The target is the bacterial cytotoxic translational repressor of a toxin-antitoxin stability system.

Target sequence: MNEIQWTPKARKSLAKINQLDVRTKVFNAVTELQHWPQCHLDIIRLQGRSDYRLRVGNYRVIFEIDTQGNPIIITINQVEKRDERTY

Starting minibinder: MKKLSKKEIKIIKEAVKELFPGLGKGVLAERVIEYIEVAYNAAGGKFEIENVADPIEDLFEDYEKAGKISKKEYEKFAKELYKSIKKKYEEANQ

Structure prediction before any mutation:
Amino acid sequence: MNEIQWTPKARKSLAKINQLDVRTKVFNAVTELQHWPQCHLDIIRLQGRSDYRLRVGNYRVIFEIDTQGNPIIITINQVEKRDERTY
Amino acid sequence: MKKLSKKEIKIIKEAVKELFPGLGKGVLAERVIEYIEVAYNAAGGKFEIENVADPIEDLFEDYEKAGKISKKEYEKFAKELYKSIKKKYEEANQ
């Protein structure tokens, strides 16, 4: 199983989600990355970037994957609320 | 997410009540618990009292940045609350 490492920034952002059910849903989706790439998650990779975006409801999680070690390390860098007008 | 135990929650609520009796009693304690729970879960759901300091600092730093407390208050409150929780936790586990 992959190792999930939360940065302080991402941890603080998760804590600021006031609704417990929403916070839990985001946390649980991130936890499923332990099974990446064998997971049923809404993940995209942006062109020209080394990071990934996980979509969870109105939130997105920005993370990086380091495949050079064992276990694979997944670093959670940001949790942010999606802007309705995100370009 | 794993919740803190009833014993841990009680310790946190008592520490907040003792140190900050005039500051939105239930609201502050609830925010402290939420920040600690996130840190606890992010660390893999293994509770260690040493790991409580960072989420407490995070909460008061957020209050300082929001203009709710001064920088001096942030540093003082974070230190005092951690010490109180640690002391109560250690007493409860003797």
């Amino acid at each position: 199983m992959n190792e999930i490492q939360w940065t302080p920034k991402a941890r603080k952002s998760l804590a600021k989600i006031n609704q417990l059910d929403v916070r839990t849903k985001v946390f649980n989706a991130v936890t499923e990355l332990q099974h990446w790439p064998q997971c049923h998650l809404d993940i995209i990779r942006l062109q020209g970037r080394s990071d990934y975006r996980l979509r969870v409801g109105n939130y997105r999680v920005i993370f990086e994957i380091d495949t050079q070690g064992n276990p694979i390390i997944i670093t959670i860098n940001q949790v942010e609320k999606r802007d309705e007008r995100t370009y | 997410m794993k919740k803190l135990s009833k014993k841990e929650i009680k310790i946190i609520k008592e520490a907040v009540k003792e140190l900050f009796p005039g500051l939105g009693k239930g609201v502050l304690a609830e925010r402290v618990i939420e920040y600690i729970e996130v840190a606890y879960n992010a660390a893999g759901g293994k509770f260690e009292i040493e790991n409580v300091a960072d989420p407490i600092e995070d909460l008061f730093e957020d209050y300082e940045k929001a203009g709710k407390i001064s920088k001096k208050e942030y540093e003082k409150f974070a230190k005092e609350l951690y010490k109180s929780i640690k002391k109560k936790y250690e007493e409860a586990n003797q």

Every structure and every change in binding described here comes from computation, not from measurement.

## Round 1: A39V/D58H

The starting design is the first parent. Its A39, in helix 2, only grazes target R11, while its D58, in helix 3, forms a salt bridge with R11 and rests against target K12. What does A39V/D58H do?

Result: The variant is predicted to bind far worse, with no reliable bound pose. Crowding by valine or a poor fit for histidine could be responsible, but the two cannot be separated here.

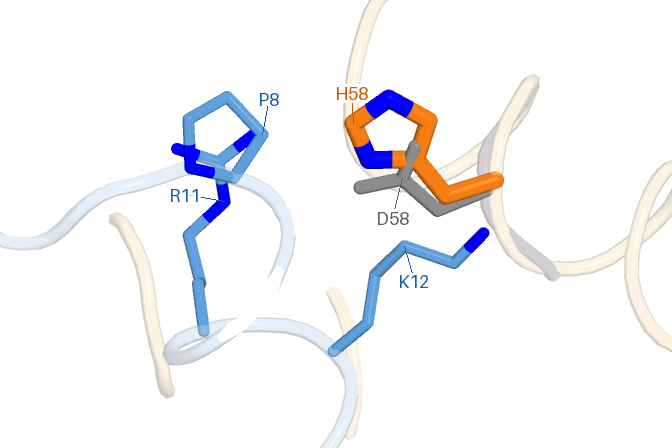
D58H overlaid on the parent's pose, with the old side chain gray, the new one orange and target P8, R11 and K12 blue. The close-ups each come from a single predicted structure, whose polar contacts are dashed; the text counts only contacts that most of the models share.

## Round 2: N41I

Binder N41, in helix 2, lies against the aromatic ring of target F27. How does the hydrophobic replacement N41I fare?

Result: It is predicted to be strongly deleterious, and the complex cannot be modelled with confidence. A hydrophobic neighbour is apparently not enough; asparagine's shape or polar amide may matter.

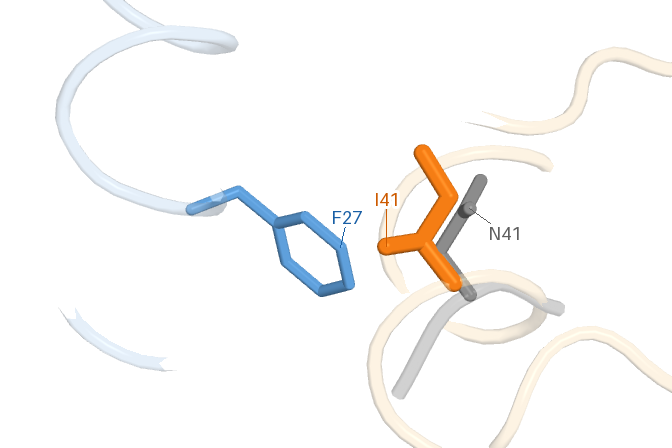
N41I on the parent's pose, beside target F27.

## Round 3: I49V/Y74R

Binder I49 in helix 3 and Y74 in helix 4 make no lasting contact with the target. Does I49V/Y74R change anything?

Result: The pair is predicted to be neutral and is not kept. Neither new residue engages the target, which probably explains the indifference.

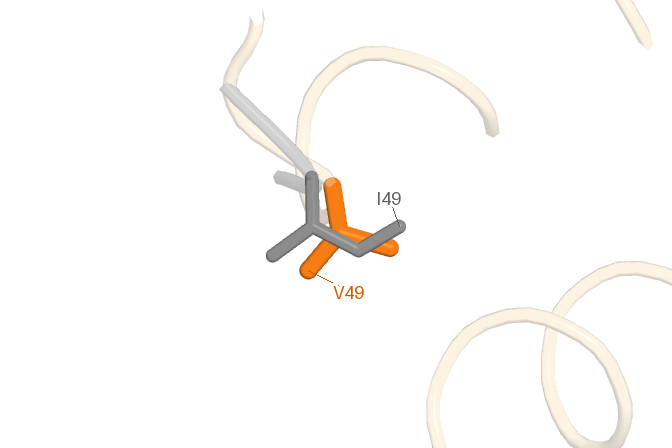
I49V, with no target residue near enough to draw.

## Round 4: M1R

The binder's M1 sits in a loop and touches target R23, T24 and F27. What happens when M1R puts a charge there?

Result: This variant is predicted to bind worse, and its pose is uncertain. Arginine may lose methionine's nonpolar packing while being repelled by target R23.

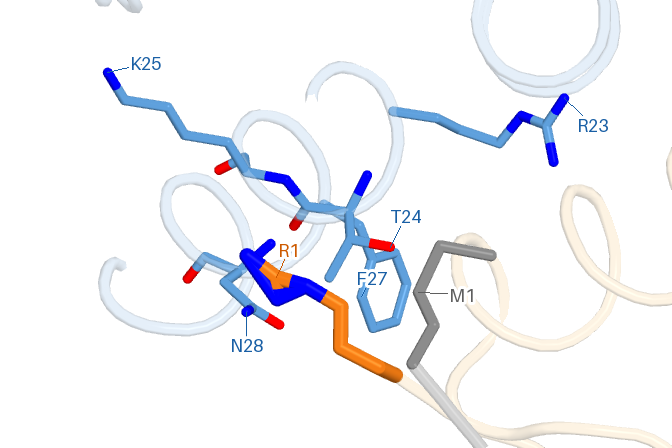
M1R on the parent's pose, with target R23, T24, K25, F27 and N28.

## Round 5: N41M

Methionine is flexible and, unlike isoleucine, unbranched. How does N41M do at the binder's contact with target F27?

Result: Predicted binding is far worse, and no dependable pose emerges. With two differently shaped hydrophobic residues failing, the position seems to need something compact and polar.

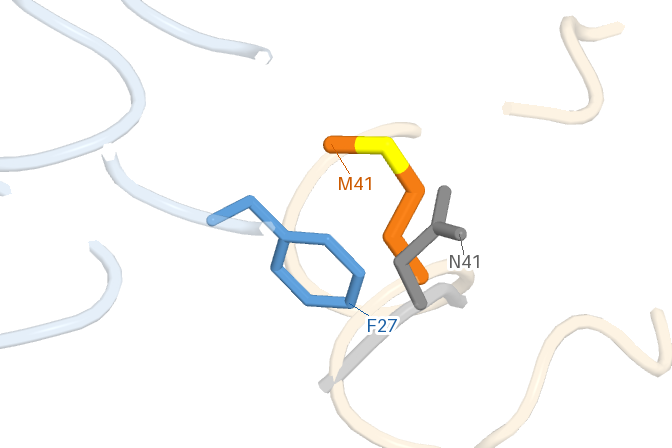
N41M next to target F27.

## Round 6: D58Q

D58Q removes the binder charge that pairs with target R11, at a position that also touches target K12. What is the effect?

Result: The mutation is predicted to be neutral, so the parent stays. Q58 still touches K12 and hydrogen-bonds to the backbone of target P8, while binder D62 loses its salt bridge to target K16. The new hydrogen bond may offset the lost charge pairs.

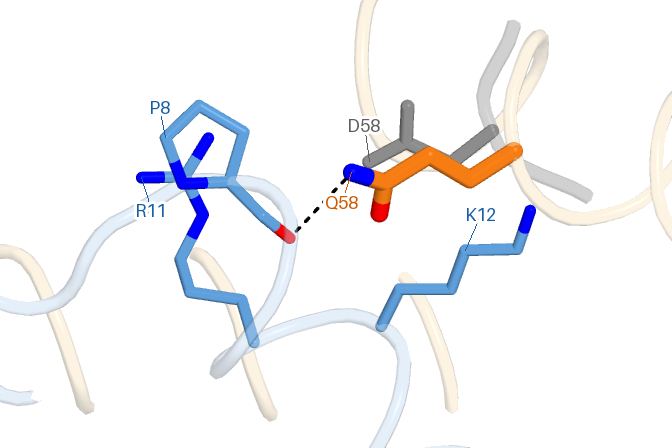
D58Q among target P8, R11 and K12.

## Round 7: R31W/N41V

In helix 2, binder R31 sits close to the like charge of target R23, and binder N41 meets target F27. What if R31W/N41V makes both hydrophobic?

Result: The combination is predicted to be highly deleterious, with no trustworthy placement on the target. Losing N41 is a plausible cause given earlier rounds, though tryptophan may contribute.

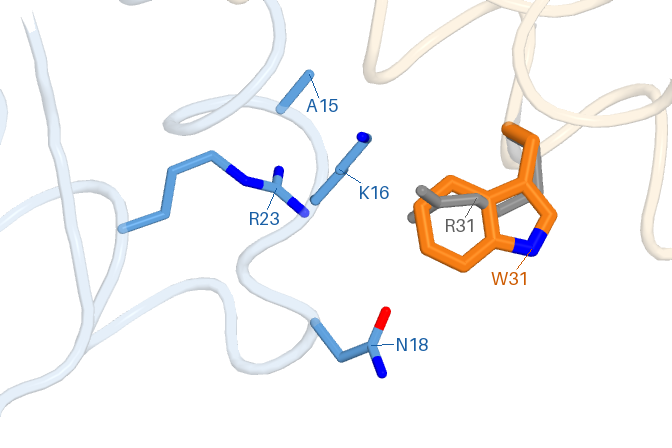
R31W on the parent's pose, near target A15, K16, N18 and R23.

## Round 8: R31L

R31L on its own removes the binder's positive charge near target R23. How does the design respond?

Result: It is predicted to bind far worse, and its pose is unresolved. Relieving repulsion would be expected to help, so the parent's contacts do not explain this.

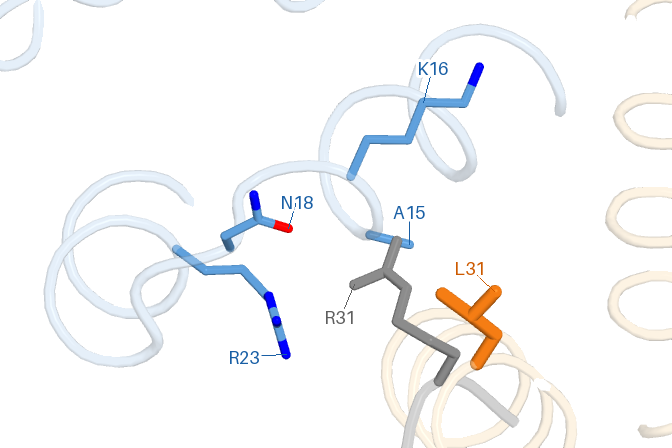
R31L with target A15, K16, N18 and R23.

## Round 9: E34L

Binder E34, in helix 2, lies along target R23 and forms a salt bridge with it. What comes of trading that charge for a hydrocarbon side chain with E34L?

Result: The variant is predicted to bind better and becomes the parent. L34 settles against target A15, and binder R31 is no longer close to target R23. Covering alanine's methyl group may be worth more than a salt bridge that must compete with water.

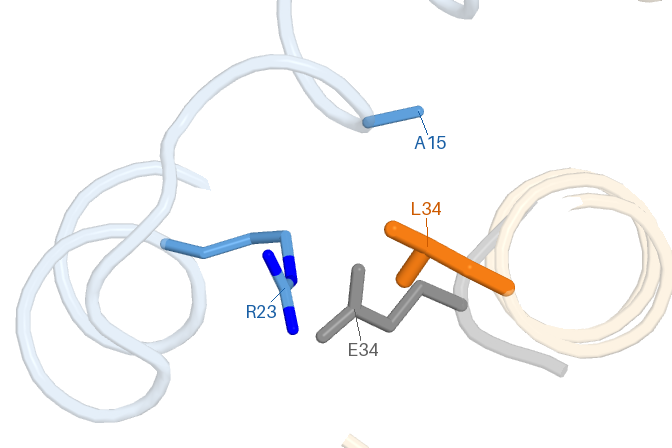
E34L beside target A15 and R23.

## Round 10: R31M

In the new parent, binder R31 has no persistent target contact. Does R31M make a difference?

Result: It is predicted to be deleterious. M31 makes no persistent contact either, so the interface offers no explanation. Arginine may instead support the binder's own structure.

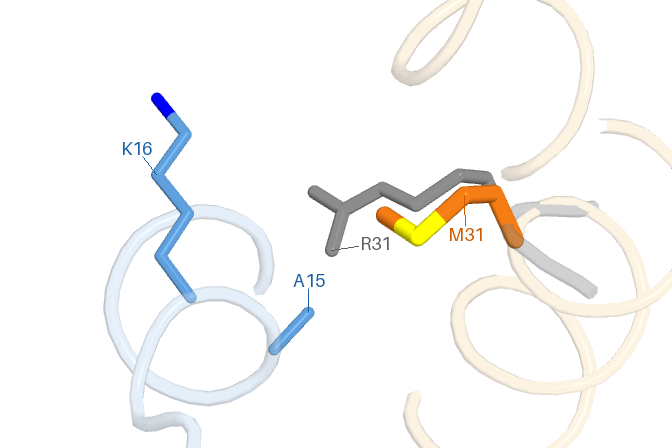
R31M near target A15 and K16.

## Round 11: A42S

Binder A42, in helix 2, nestles against target W6 and R11. What does adding a hydroxyl through A42S do?

Result: The design is predicted to bind far worse. S42 keeps the W6 contact but loses R11, and binder L34 comes away from target A15. A hydroxyl is probably costly to bury in a snug spot suited to a methyl group.

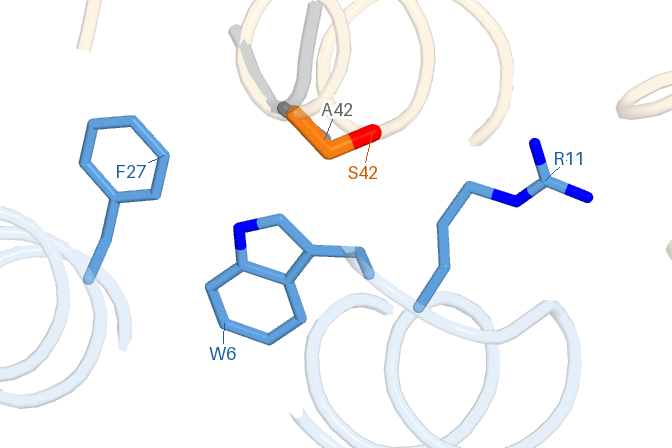
A42S with target W6, R11 and F27.

## Round 12: Y35D

Binder Y35, also in helix 2, covers target A15. With target lysines nearby, how does the acidic Y35D fare?

Result: Y35D is predicted to be strongly deleterious. D35 hardly reaches A15, and binder A42 loses target R11. Target K12 also loses its salt bridge to binder E61 and its proximity to binder K65. Tyrosine's bulk likely helps seat this whole region.

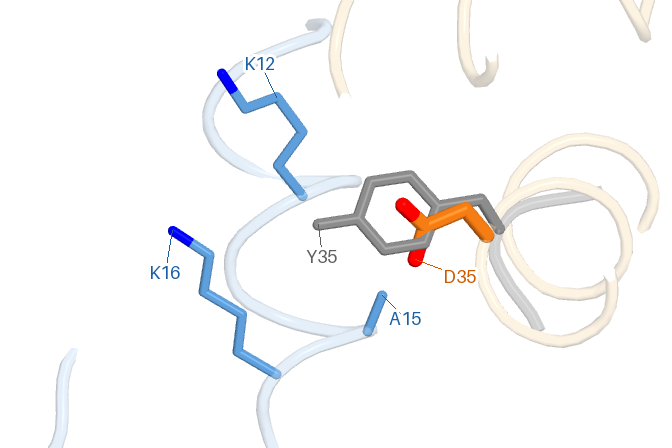
Y35D near target K12, A15 and K16.

## Round 13: L34E/A66V

Binder L34 touches target A15, whereas binder A66, in helix 3, has no regular partner on the target. What follows from L34E/A66V?

Result: Together they are predicted to bind worse than the parent. E34 regains its salt bridge to target R23 but gives up A15, and V66 stays out of contact. This fits the preference for leucine in round 9, although A66V is not tested alone.

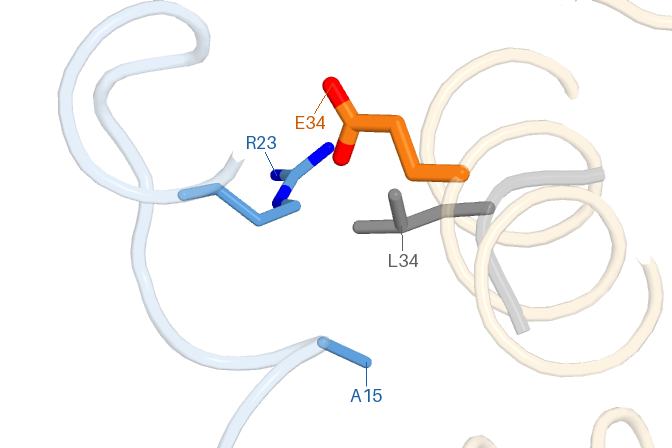
L34E beside target A15 and R23.

## Round 14: D54E/F77Q

Binder D54, in helix 3, just brushes target R11, and binder F77, in helix 4, makes no sustained target contact. How does D54E/F77Q compare with the parent?

Result: The pair is predicted to be beneficial, and both mutations are carried forward. E54 forms a salt bridge with R11, while Q77 remains uninvolved. Glutamate's extra methylene plausibly supplies the needed reach, but neither mutation can be credited separately.

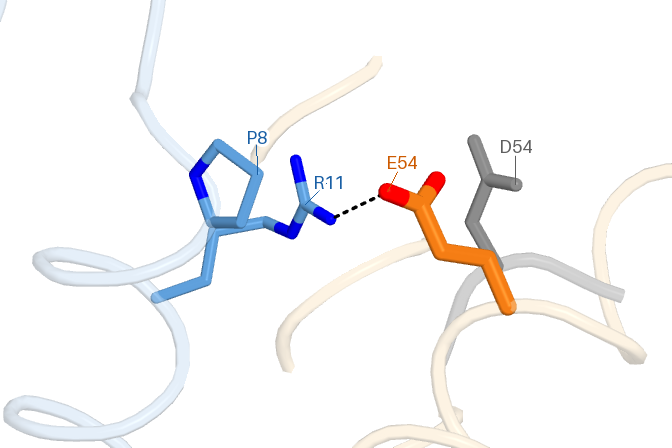
D54E with target P8 and R11.

## Round 15: L34E/Y74R

Binder L34 now rests on both target A15 and R23, and binder Y74 still has no stable target contact. What does L34E/Y74R bring?

Result: This variant is predicted to bind worse. E34 swaps that packing for a salt bridge to R23, and R74 gains no contact. Since Y74R was part of a neutral pair earlier, losing leucine is the likelier cause.

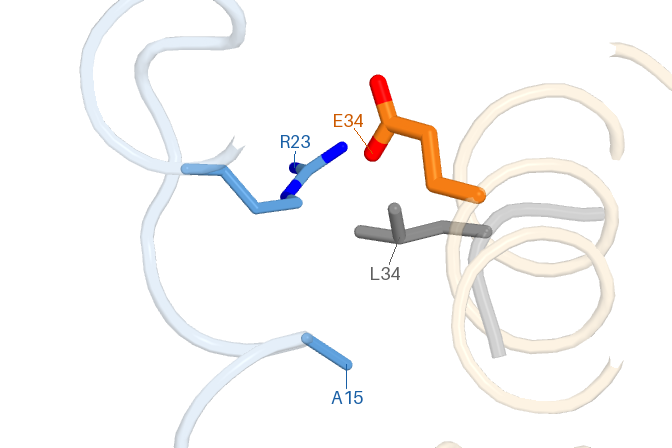
L34E alongside target A15 and R23.

## Round 16: D58L

Binder D58 touches target K12 and, like binder E54, pairs with target R11. What happens when D58L makes it nonpolar?

Result: Predicted binding is better, and D58L joins the parent. L58 lies against target P8 and K12, and binder Y35 gains a contact with K12. Leucine probably suits the proline ring and lysine's hydrocarbon stem, while E54 still meets the charge of R11.

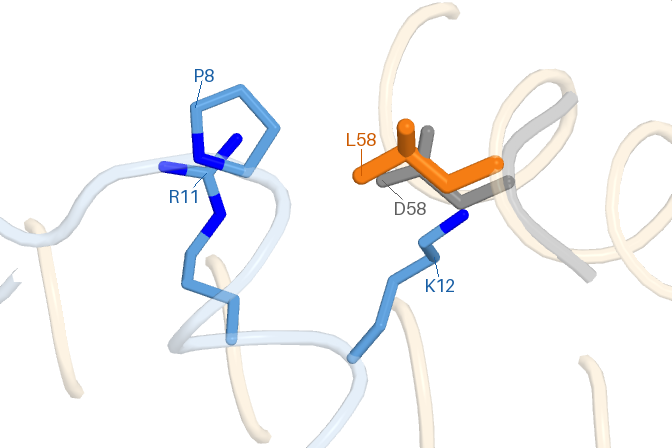
D58L among target P8, R11 and K12.

## Round 17: E14K

Binder E14, in helix 1, has no consistent contact with the target. Does reversing its charge with E14K matter?

Result: The reversal is predicted to be neutral and is not retained. K14 does not engage the target either, so the charge is presumably too distant to count.

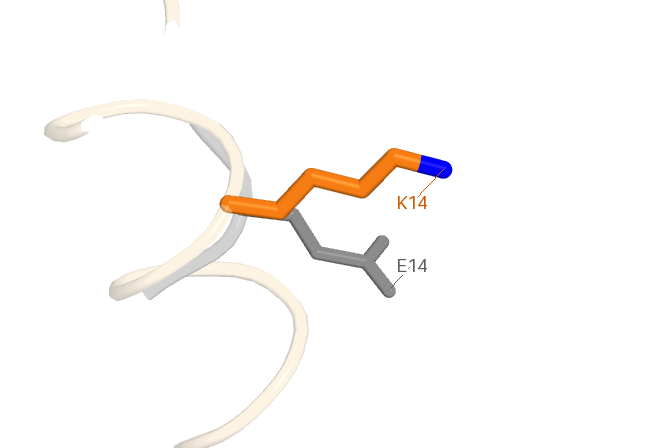
E14K, with no target residue within drawing range.

## Round 18: A42S/L58Q

Binder A42 fits against target W6 and R11, and binder L58 against target P8 and K12. What if A42S/L58Q makes both polar?

Result: The variant is predicted to bind far worse, without a credible bound pose. A42S alone was very damaging in round 11 and may suffice, though losing leucine's packing could add to the cost.

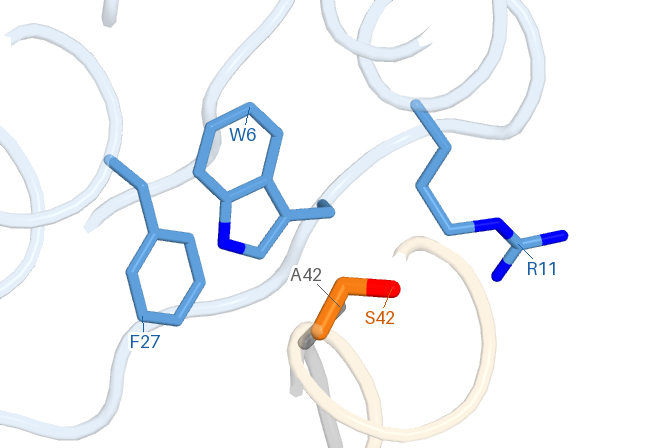
A42S near target W6, R11 and F27.

## What this target wants

The best design is the one from round 16, carrying E34L/D54E/D58L/F77Q. It is predicted to bind far better than the start, and its interface is modelled with confidence.

Final sequence: MKKLSKKEIKIIKEAVKELFPGLGKGVLAERVILYIEVAYNAAGGKFEIENVAEPIELLFEDYEKAGKISKKEYEKQAKELYKSIKKKYEEANQ

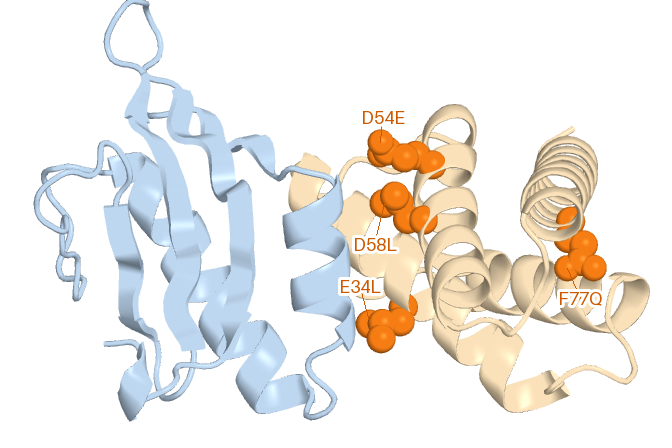
The final complex, with the target pale blue, the binder pale orange and side chains that differ from the start as orange spheres.

The predictions favor nonpolar packing at the centre of this site, despite its many positive charges. On binder helix 2, L34, Y35 and V38 gather around target A15, with V38 also touching target R11 and L14, and little A42 fits against target W6 and R11. From helix 3, L58 covers target P8 and K12. Binder M1 and the polar N41 both meet target F27.

Acidic side chains on helix 3 complete the modelled interface: binder E54 pairs with target R11, binder E61 with target K12, and binder D62 with target K12 and K16. At binder positions 34 and 58, however, leucine is favored over an acid, even one that makes a salt bridge.

In the binder, the predictions argue against serine at 42, aspartate at 35, arginine at 1 and hydrophobic replacements for N41. They also favor keeping R31, even though it has no lasting target contact to explain its value.